Biochemist: What is the target?

Structural biologist: An SH3 domain-containing protein from Xanthomonadaceae, possibly just one domain of it. The site spans a loop and neighboring strands, and our binder is an antibody Fv.

Biochemist: Here is the target sequence: MLATPVYETEVEAAYAGAINRPEPRPIAALRQGETVRVVDDAHGKDYWVCRVRKADGQTGWVPCLSLDFRAR

And the starting Fv: VH: EVQLQQSGPELVKPGASVKISCKASGYTFTDYWMNWVKQSPEKSLEWIGEMLVDTELITYNQNFKAKATLTVDQSSSTAYMQLKSLTSEDSAVYYCARRKPGWDSDPTPGMDVWGTGTTVTVSS VL: DIQMTQSPASLSASVGATVTITCRTSENVDNKLAWYQQRQGKSPQLLVYAASNLADGVPSRFSGSGSGTQYSLKINSLQSEDVARYYCQHYRFSTLTFGGGTQLEIK

Modelled complex:
Amino acid sequence: MLATPVYETEVEAAYAGAINRPEPRPIAALRQGETVRVVDDAHGKDYWVCRVRKADGQTGWVPCLSLDFRAR
Amino acid sequence: EVQLQQSGPELVKPGASVKISCKASGYTFTDYWMNWVKQSPEKSLEWIGEMLVDTELITYNQNFKAKATLTVDQSSSTAYMQLKSLTSEDSAVYYCARRKPGWDSDPTPGMDVWGTGTTVTVSS
Amino acid sequence: DIQMTQSPASLSASVGATVTITCRTSENVDNKLAWYQQRQGKSPQLLVYAASNLADGVPSRFSGSGSGTQYSLKINSLQSEDVARYYCQHYRFSTLTFGGGTQLEIK
Repeated sequence: MLATPVYETEVEAAYAGAINRPEPRPIAALRQGETVRVVDDAHGKDYWVCRVRKADGQTGWVPCLSLDFRAR
Repeated sequence: EVQLQQSGPELVKPGASVKISCKASGYTFTDYWMNWVKQSPEKSLEWIGEMLVDTELITYNQNFKAKATLTVDQSSSTAYMQLKSLTSEDSAVYYCARRKPGWDSDPTPGMDVWGTGTTVTVSS
Repeated sequence: DIQMTQSPASLSASVGATVTITCRTSENVDNKLAWYQQRQGKSPQLLVYAASNLADGVPSRFSGSGSGTQYSLKINSLQSEDVARYYCQHYRFSTLTFGGGTQLEIK
């Protein structure tokens, strides 16, 4: 079962995939197939990260490529 | 009643491994982070790492990444920590402790329930 | 890594006194700071989380305060049962680090 780590900040989510940096500590995880709404995003030279909101209103940051945008 | 019951004391030889158990009861085991903490004979507390039980996502303290391995058995509500290549410096009391995950919630909780402790003594 | 400096290392006070234990961090921990009590031979117990929130069942004579890099645990009307070792702990995004502890005694 795959899970997507959720981070408190944009910068932590961006560093999650970065080479030569300590792995940031996630605050939570999303299960595969869990529905979220993208409410913000940010990208730089080597990253694209999304702020997501769960049905219960909680938010956090994930790599945007970890999301399945095709869920209707 | 929420409880974390740990396995009994261990007397082990240098170079060996030990696996400590932490059995949870009285709450939904998969809703929480499970943390592990070392308390040395000098009474300092050191965080070893944590696992989000539902997803088994782990974060280690870098200082313990080569020493400790965290696992769970979700079906028995039991967390484990294995310590390898033991030396006298690993002699300590080890605790498990749960912590509620906090997305963007405010305020975020600390470690609200601690296990009973497991004393590991590495013989000289 | 965030450095934690807890002071004093030990203190002794009379029943009824007010005592304050401080915890200084090398970086802003954004109120993600907890206080724990550990009585001799027992597991630690959570006293305060998020700098100032009392954990369930903790007597109101305990209080936490502070922000940024400086935090305090205050014990009013000290009682004999408060003899214990007290630890601060930050849990800001990088790591979870404990202070060195403060031993409280009754004189």

With each chain numbered sequentially, what meets what?

Structural biologist: Heavy-chain CDR-H1 and CDR-H2 cover target P26 to A29, CDR-H3 reaches target R51 and T59, and both chains surround target R25. All structures and binding effects here are computed, not measured.

Biochemist: What's the likely effect of heavy-chain E50→D with W103→N?

Structural biologist: Likely a large gain in binding, so this mutant becomes the parent sequence. D50 keeps the salt bridge to target R25 with a shorter side chain. N103 trades tryptophan's broad packing for hydrogen bonds to target T59, still touching Q58. The pose shifts, and heavy-chain G102 gains a backbone hydrogen bond with target I27. The two mutations arrive together, so neither can claim the gain yet.

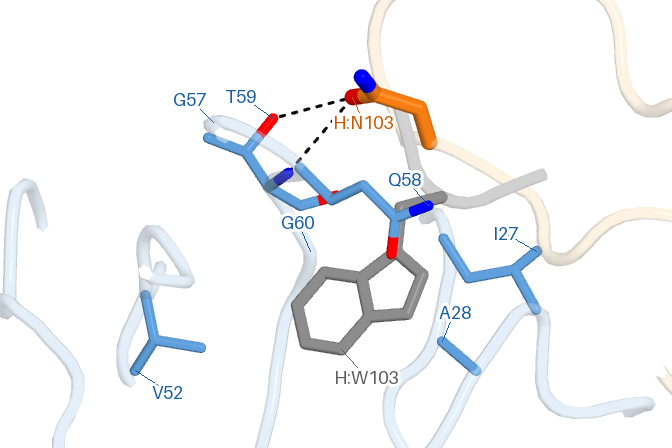
Heavy-chain W103→N near target Q58 and T59, with the old side chain gray, the new one orange and target residues blue. In every panel, a dashed line is a polar contact in that particular model; the description keeps to bonds found in a majority of the models.

Biochemist: Give me a call on heavy-chain P101→F with light-chain S94→T: keep, cut, or indifferent?

Structural biologist: Cut; predicted binding worsens. F101 rests against target A28, which proline only grazed, and T94 retains serine's contacts with target E23 and R25. However, heavy-chain W33 loses its hold on target I27. Either mutation could be responsible.

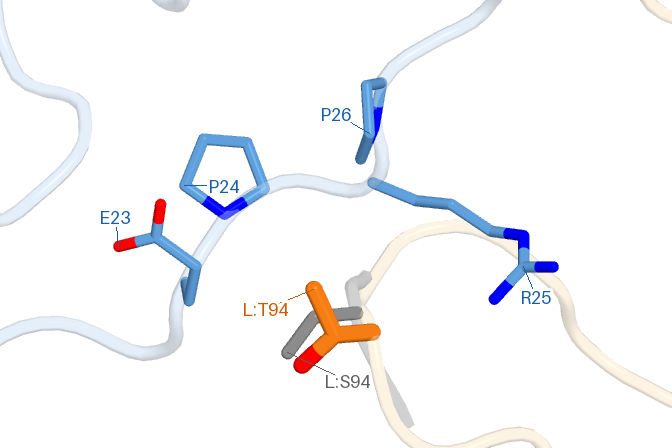
Light-chain S94→T beside target E23 to P26.

Biochemist: Does heavy-chain E56→R make this a better binder?

Structural biologist: Yes, it's predicted to, and we carry it forward. Neither side chain touches the target steadily, so the charge reversal may act indirectly. Heavy-chain P101 now lies against target A28, and light-chain R92 gains a backbone hydrogen bond with target R25.

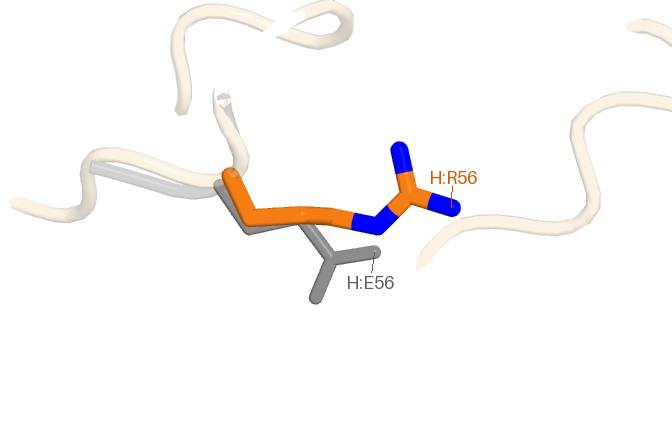
Heavy-chain E56→R, with no target residue close enough to draw.

Biochemist: How does heavy-chain P101→F alone alter the interaction?

Structural biologist: The modelled interaction is greatly diminished. Proline sat against target A28, whereas the mutant has no reliable placement on the target. CDR-H3 may need proline's rigidity, or lack room for an aromatic ring.

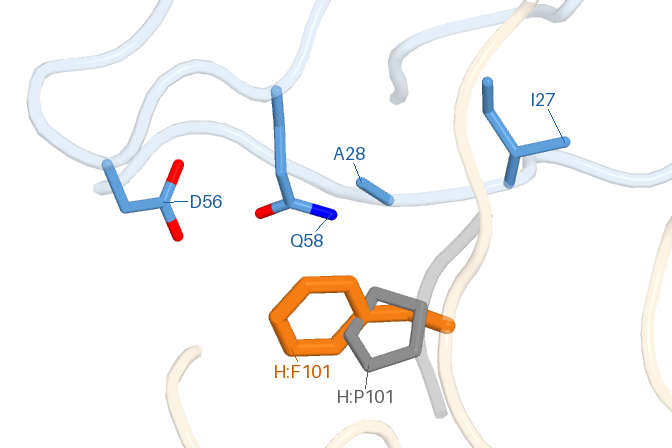
Heavy-chain P101→F near target I27, A28 and Q58.

Biochemist: What's the likely effect of light-chain T95→P?

Structural biologist: Likely a gain in binding, and it joins the parent sequence. Neither residue makes lasting target contact, but proline may favorably shape CDR-L3. Light-chain F93 gains contact with target E23, light-chain S94 now bonds to target R25 through its side chain instead of its backbone, and heavy-chain W47 also meets that arginine.

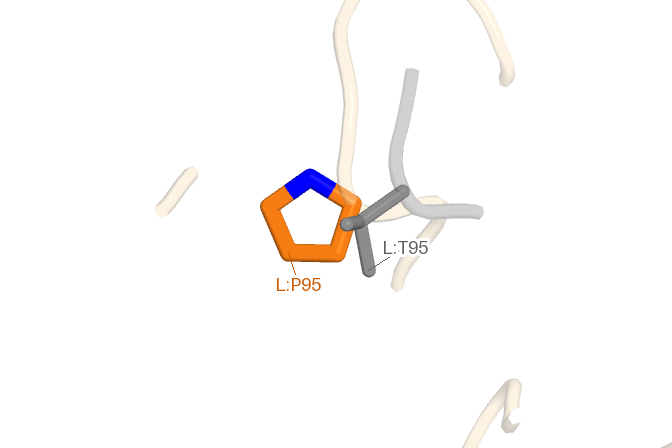
Light-chain T95→P, with no target residue within drawing range.

Biochemist: Keep or cut heavy-chain N103→F with D104→P?

Structural biologist: Cut; predicted binding falls sharply, and no convincing complex emerges. N103 lay against target Q58 and T59. D104 formed a salt bridge with target R51 and hydrogen bonds with T59 and W61. Proline has neither the charge nor a backbone NH, a plausible cause, though phenylalanine may contribute.

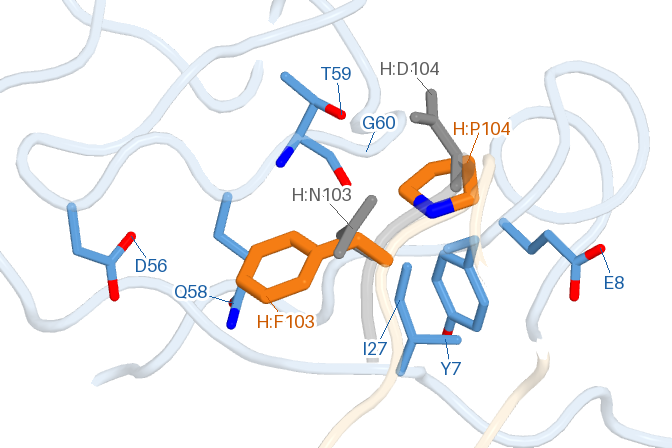
Heavy-chain N103→F and D104→P, overlaid on the parent pose near target Q58, T59 and G60.

Biochemist: Does heavy-chain D104→E improve the binder?

Structural biologist: No, it's predicted to be a worse one. Glutamate keeps the salt bridge to target R51 and the hydrogen bonds to T59 and W61, but loses aspartate's packing against E8 and G60. Length seems to matter as well as charge.

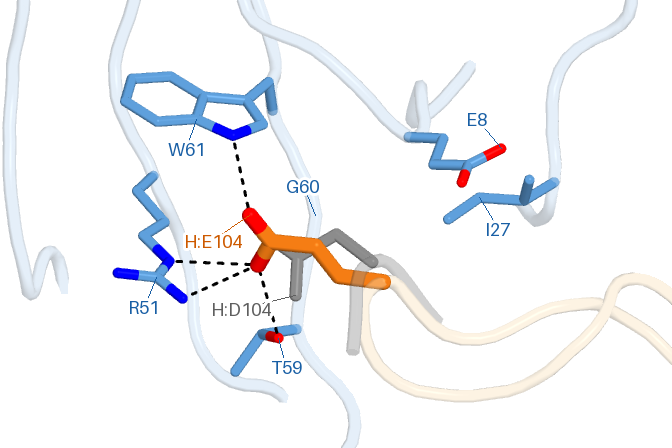
Heavy-chain D104→E among target E8, R51, T59, G60 and W61.

Biochemist: How does reverting heavy-chain D50→E alter the interaction?

Structural biologist: It is greatly diminished in the prediction. The salt bridge to target R25 survives, but heavy-chain W47 and light-chain S94 lose their contacts with that arginine. The shorter acid probably holds it where its other partners can reach, which suggests D50 contributed to the first gain.

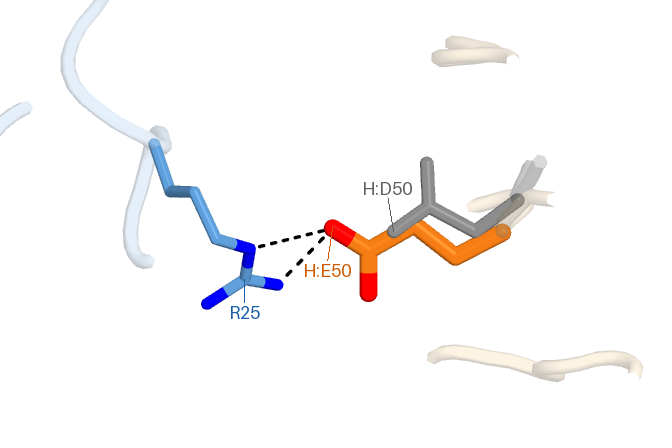
Heavy-chain D50→E beside target R25.

Biochemist: What's the likely effect of light-chain S94→T alone?

Structural biologist: Likely no real change, so serine stays. Threonine preserves the hydrogen bonds to target E23 and R25, adding only some packing against E23. That points to heavy-chain P101→F as the trouble in their earlier pairing.

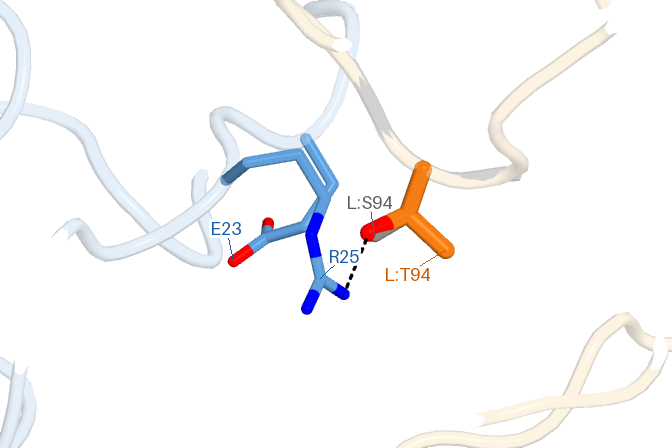
Light-chain S94→T next to target E23 and R25.

Biochemist: What's your call on heavy-chain L52→W?

Structural biologist: Cut; expected binding worsens. Tryptophan covers target A28 and A29 as leucine did, and adds a hydrogen bond to the A29 backbone. But heavy-chain T55 and P101 lose contact with those alanines, and heavy-chain D54 approaches the like-charged target E34. The ring may displace its neighbors.

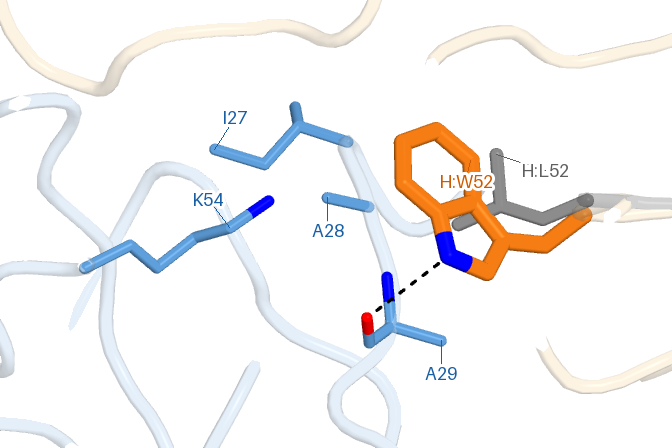
Heavy-chain L52→W by target A28 and A29.

Biochemist: Do heavy-chain N103→Q and light-chain K32→D make a better binder?

Structural biologist: No, a much worse one by prediction. Q103 gives up asparagine's contacts with target Q58 and T59. D32 loses lysine's salt bridge to target E8, which an acid would tend to repel. I can't divide the blame between them.

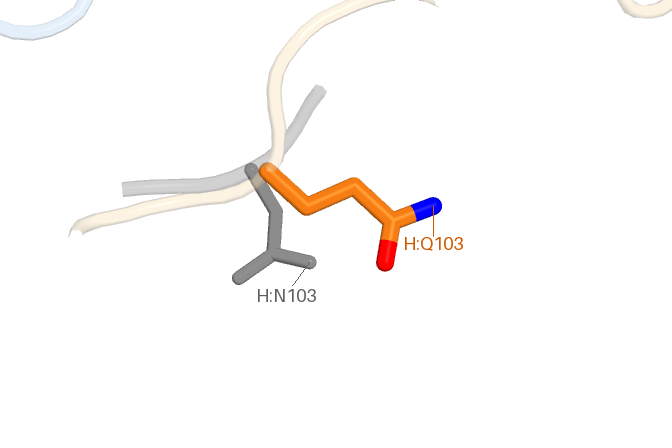
Heavy-chain N103→Q, with the parent overlaid on the new pose and no target residue near enough to draw.

Biochemist: How do heavy-chain L52→V and light-chain S94→R alter the interaction?

Structural biologist: The computed interaction is much diminished, with no dependable pose. Valine may fall short of target A28 and A29, which leucine covered. Arginine would put bulk and positive charge where serine bonded to target R25. Either could be at fault.

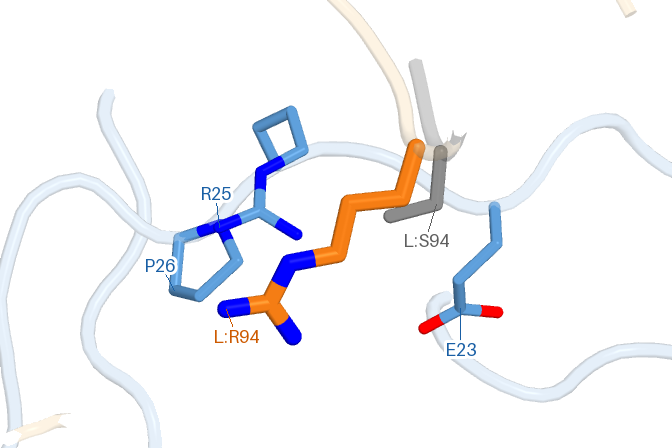
Light-chain S94→R, overlaid on the parent pose near target E23, R25 and P26.

Biochemist: What's the likely effect of heavy-chain T55→W?

Structural biologist: Likely a large loss in binding. Tryptophan extends threonine's contacts with target A29 and R31 to A3 and L30, and bonds to the A29 backbone. Meanwhile heavy-chain W33 and P101 both come away from target A28. Extra contact here seems to cost the fit nearby.

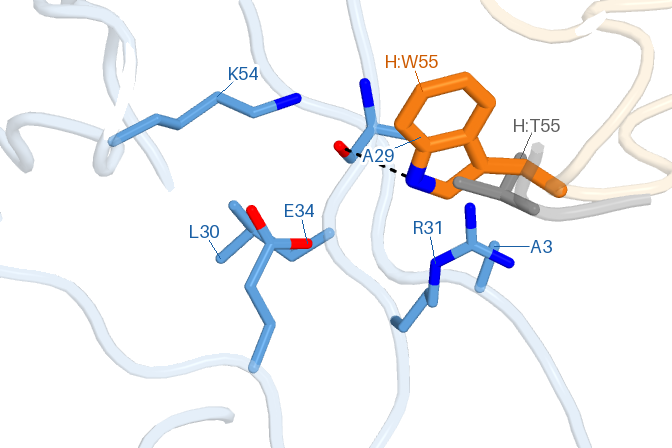
Heavy-chain T55→W near target A3, A29, L30 and R31.

Biochemist: Keep or cut heavy-chain L57→W with D104→V?

Structural biologist: Cut; predicted binding worsens greatly, and the Fv finds no credible pose. Tryptophan enlarges a residue that touched target P5. Valine cannot reproduce aspartate's salt bridge to target R51 or its side-chain hydrogen bonds. I suspect that loss, though this mutant doesn't isolate it.

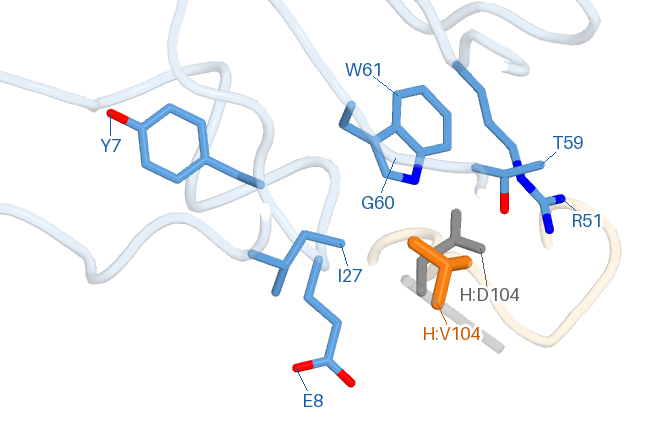
Heavy-chain D104→V near target R51, T59 and W61.

Biochemist: Does heavy-chain N103→R make a better binder?

Structural biologist: No, it's expected to be far worse. Arginine forms a salt bridge with target D56 and still touches Q58, but leaves T59. Heavy-chain W33 and P101 also lose target A28. The long side chain may pull CDR-H3 out of position.

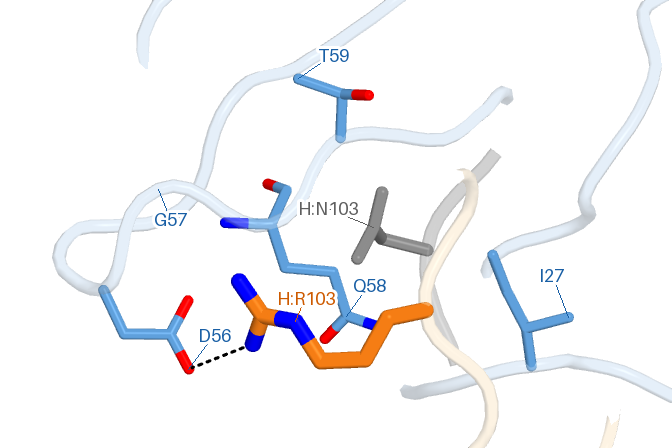
Heavy-chain N103→R near target D56, Q58 and T59.

Biochemist: How does light-chain L96→D alter the interaction?

Structural biologist: It leaves the predicted interaction essentially unaltered, so leucine remains. Packing against target R25 becomes a salt bridge, while light-chain S94 loses its hydrogen bond to that arginine. The changes may cancel, especially as burying an acid costs hydration.

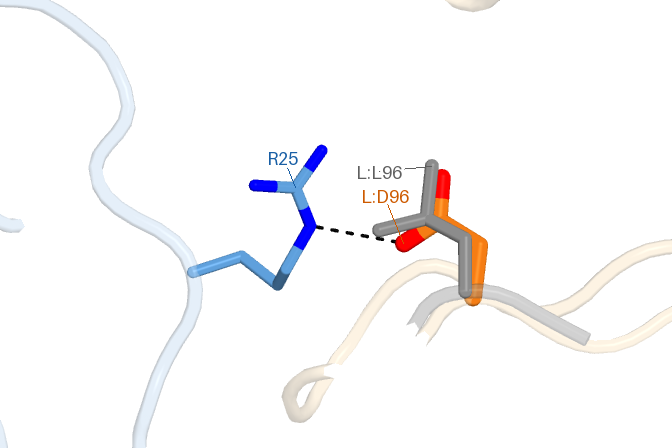
Light-chain L96→D beside target R25.

Biochemist: What's the likely effect of heavy-chain G102→K?

Structural biologist: Likely a loss in binding. Lysine gains a salt bridge to target E8 and a hydrogen bond to Q58, but glycine's backbone bond with target I27 disappears. That close approach may depend on having no side chain.

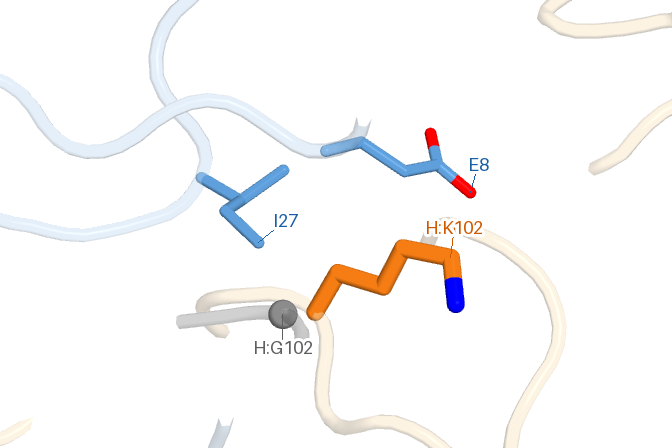
Heavy-chain G102→K near target E8 and I27.

Biochemist: And your call on light-chain R92→Y?

Structural biologist: Cut; modelled binding is far worse. Both residues make the same backbone hydrogen bond with target R25, so the contacts don't explain the drop.

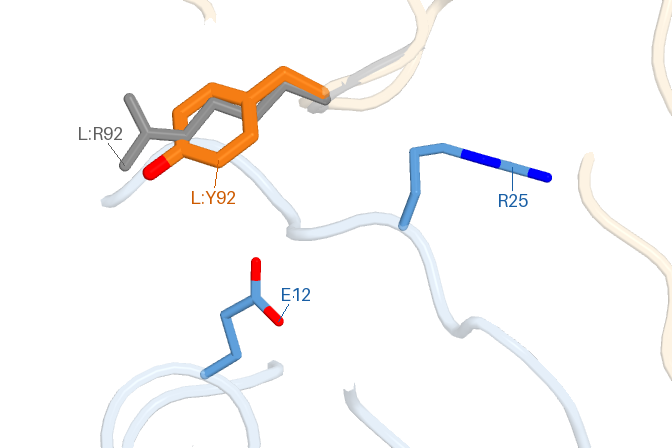
Light-chain R92→Y near target E12 and R25.

Biochemist: Which design comes out best overall?

Structural biologist: The one carrying heavy-chain E50→D, E56→R and W103→N with light-chain T95→P. It has a confidently modelled interface and is predicted to bind far better than the starting Fv.

Its sequence is: VH: EVQLQQSGPELVKPGASVKISCKASGYTFTDYWMNWVKQSPEKSLEWIGDMLVDTRLITYNQNFKAKATLTVDQSSSTAYMQLKSLTSEDSAVYYCARRKPGNDSDPTPGMDVWGTGTTVTVSS VL: DIQMTQSPASLSASVGATVTITCRTSENVDNKLAWYQQRQGKSPQLLVYAASNLADGVPSRFSGSGSGTQYSLKINSLQSEDVARYYCQHYRFSPLTFGGGTQLEIK

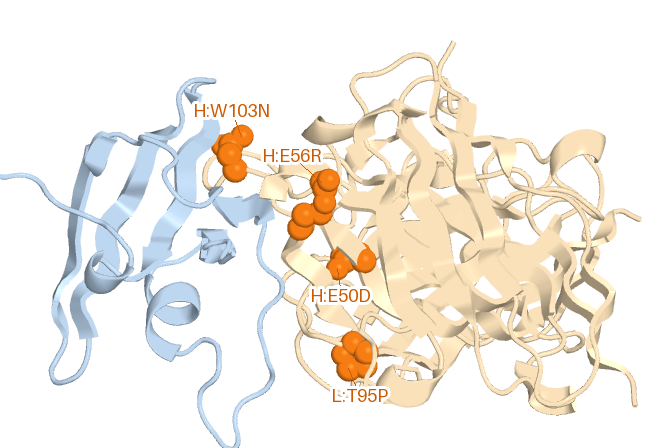
The final complex, with the target pale blue, the binder pale orange and side chains that differ from the start as orange spheres.

Biochemist: So what does this target want from a binder?

Structural biologist: The predictions favor short acids facing two target arginines: heavy-chain D50 at R25, and heavy-chain D104 at R51, where it also bonds to target T59 and W61. Even glutamate does worse at both positions.

They favor a compact CDR-H3, with heavy-chain P101 against target A28, G102 at the target I27 backbone and N103 by target Q58 and T59. Heavy-chain W33 and the modestly sized L52 and T55 cover the target strand around A28 and A29.

On the light chain, they favor retaining R92 and a small hydroxyl residue at 94, and probably K32 opposite target E8. Heavy-chain R56 and light-chain P95 appear to help without steady target contact.

They argue against tryptophan at heavy-chain 52 or 55, and against bulky or long replacements at 101 to 103. An added salt bridge or hydrogen bond doesn't appear to pay when it disturbs the existing fit.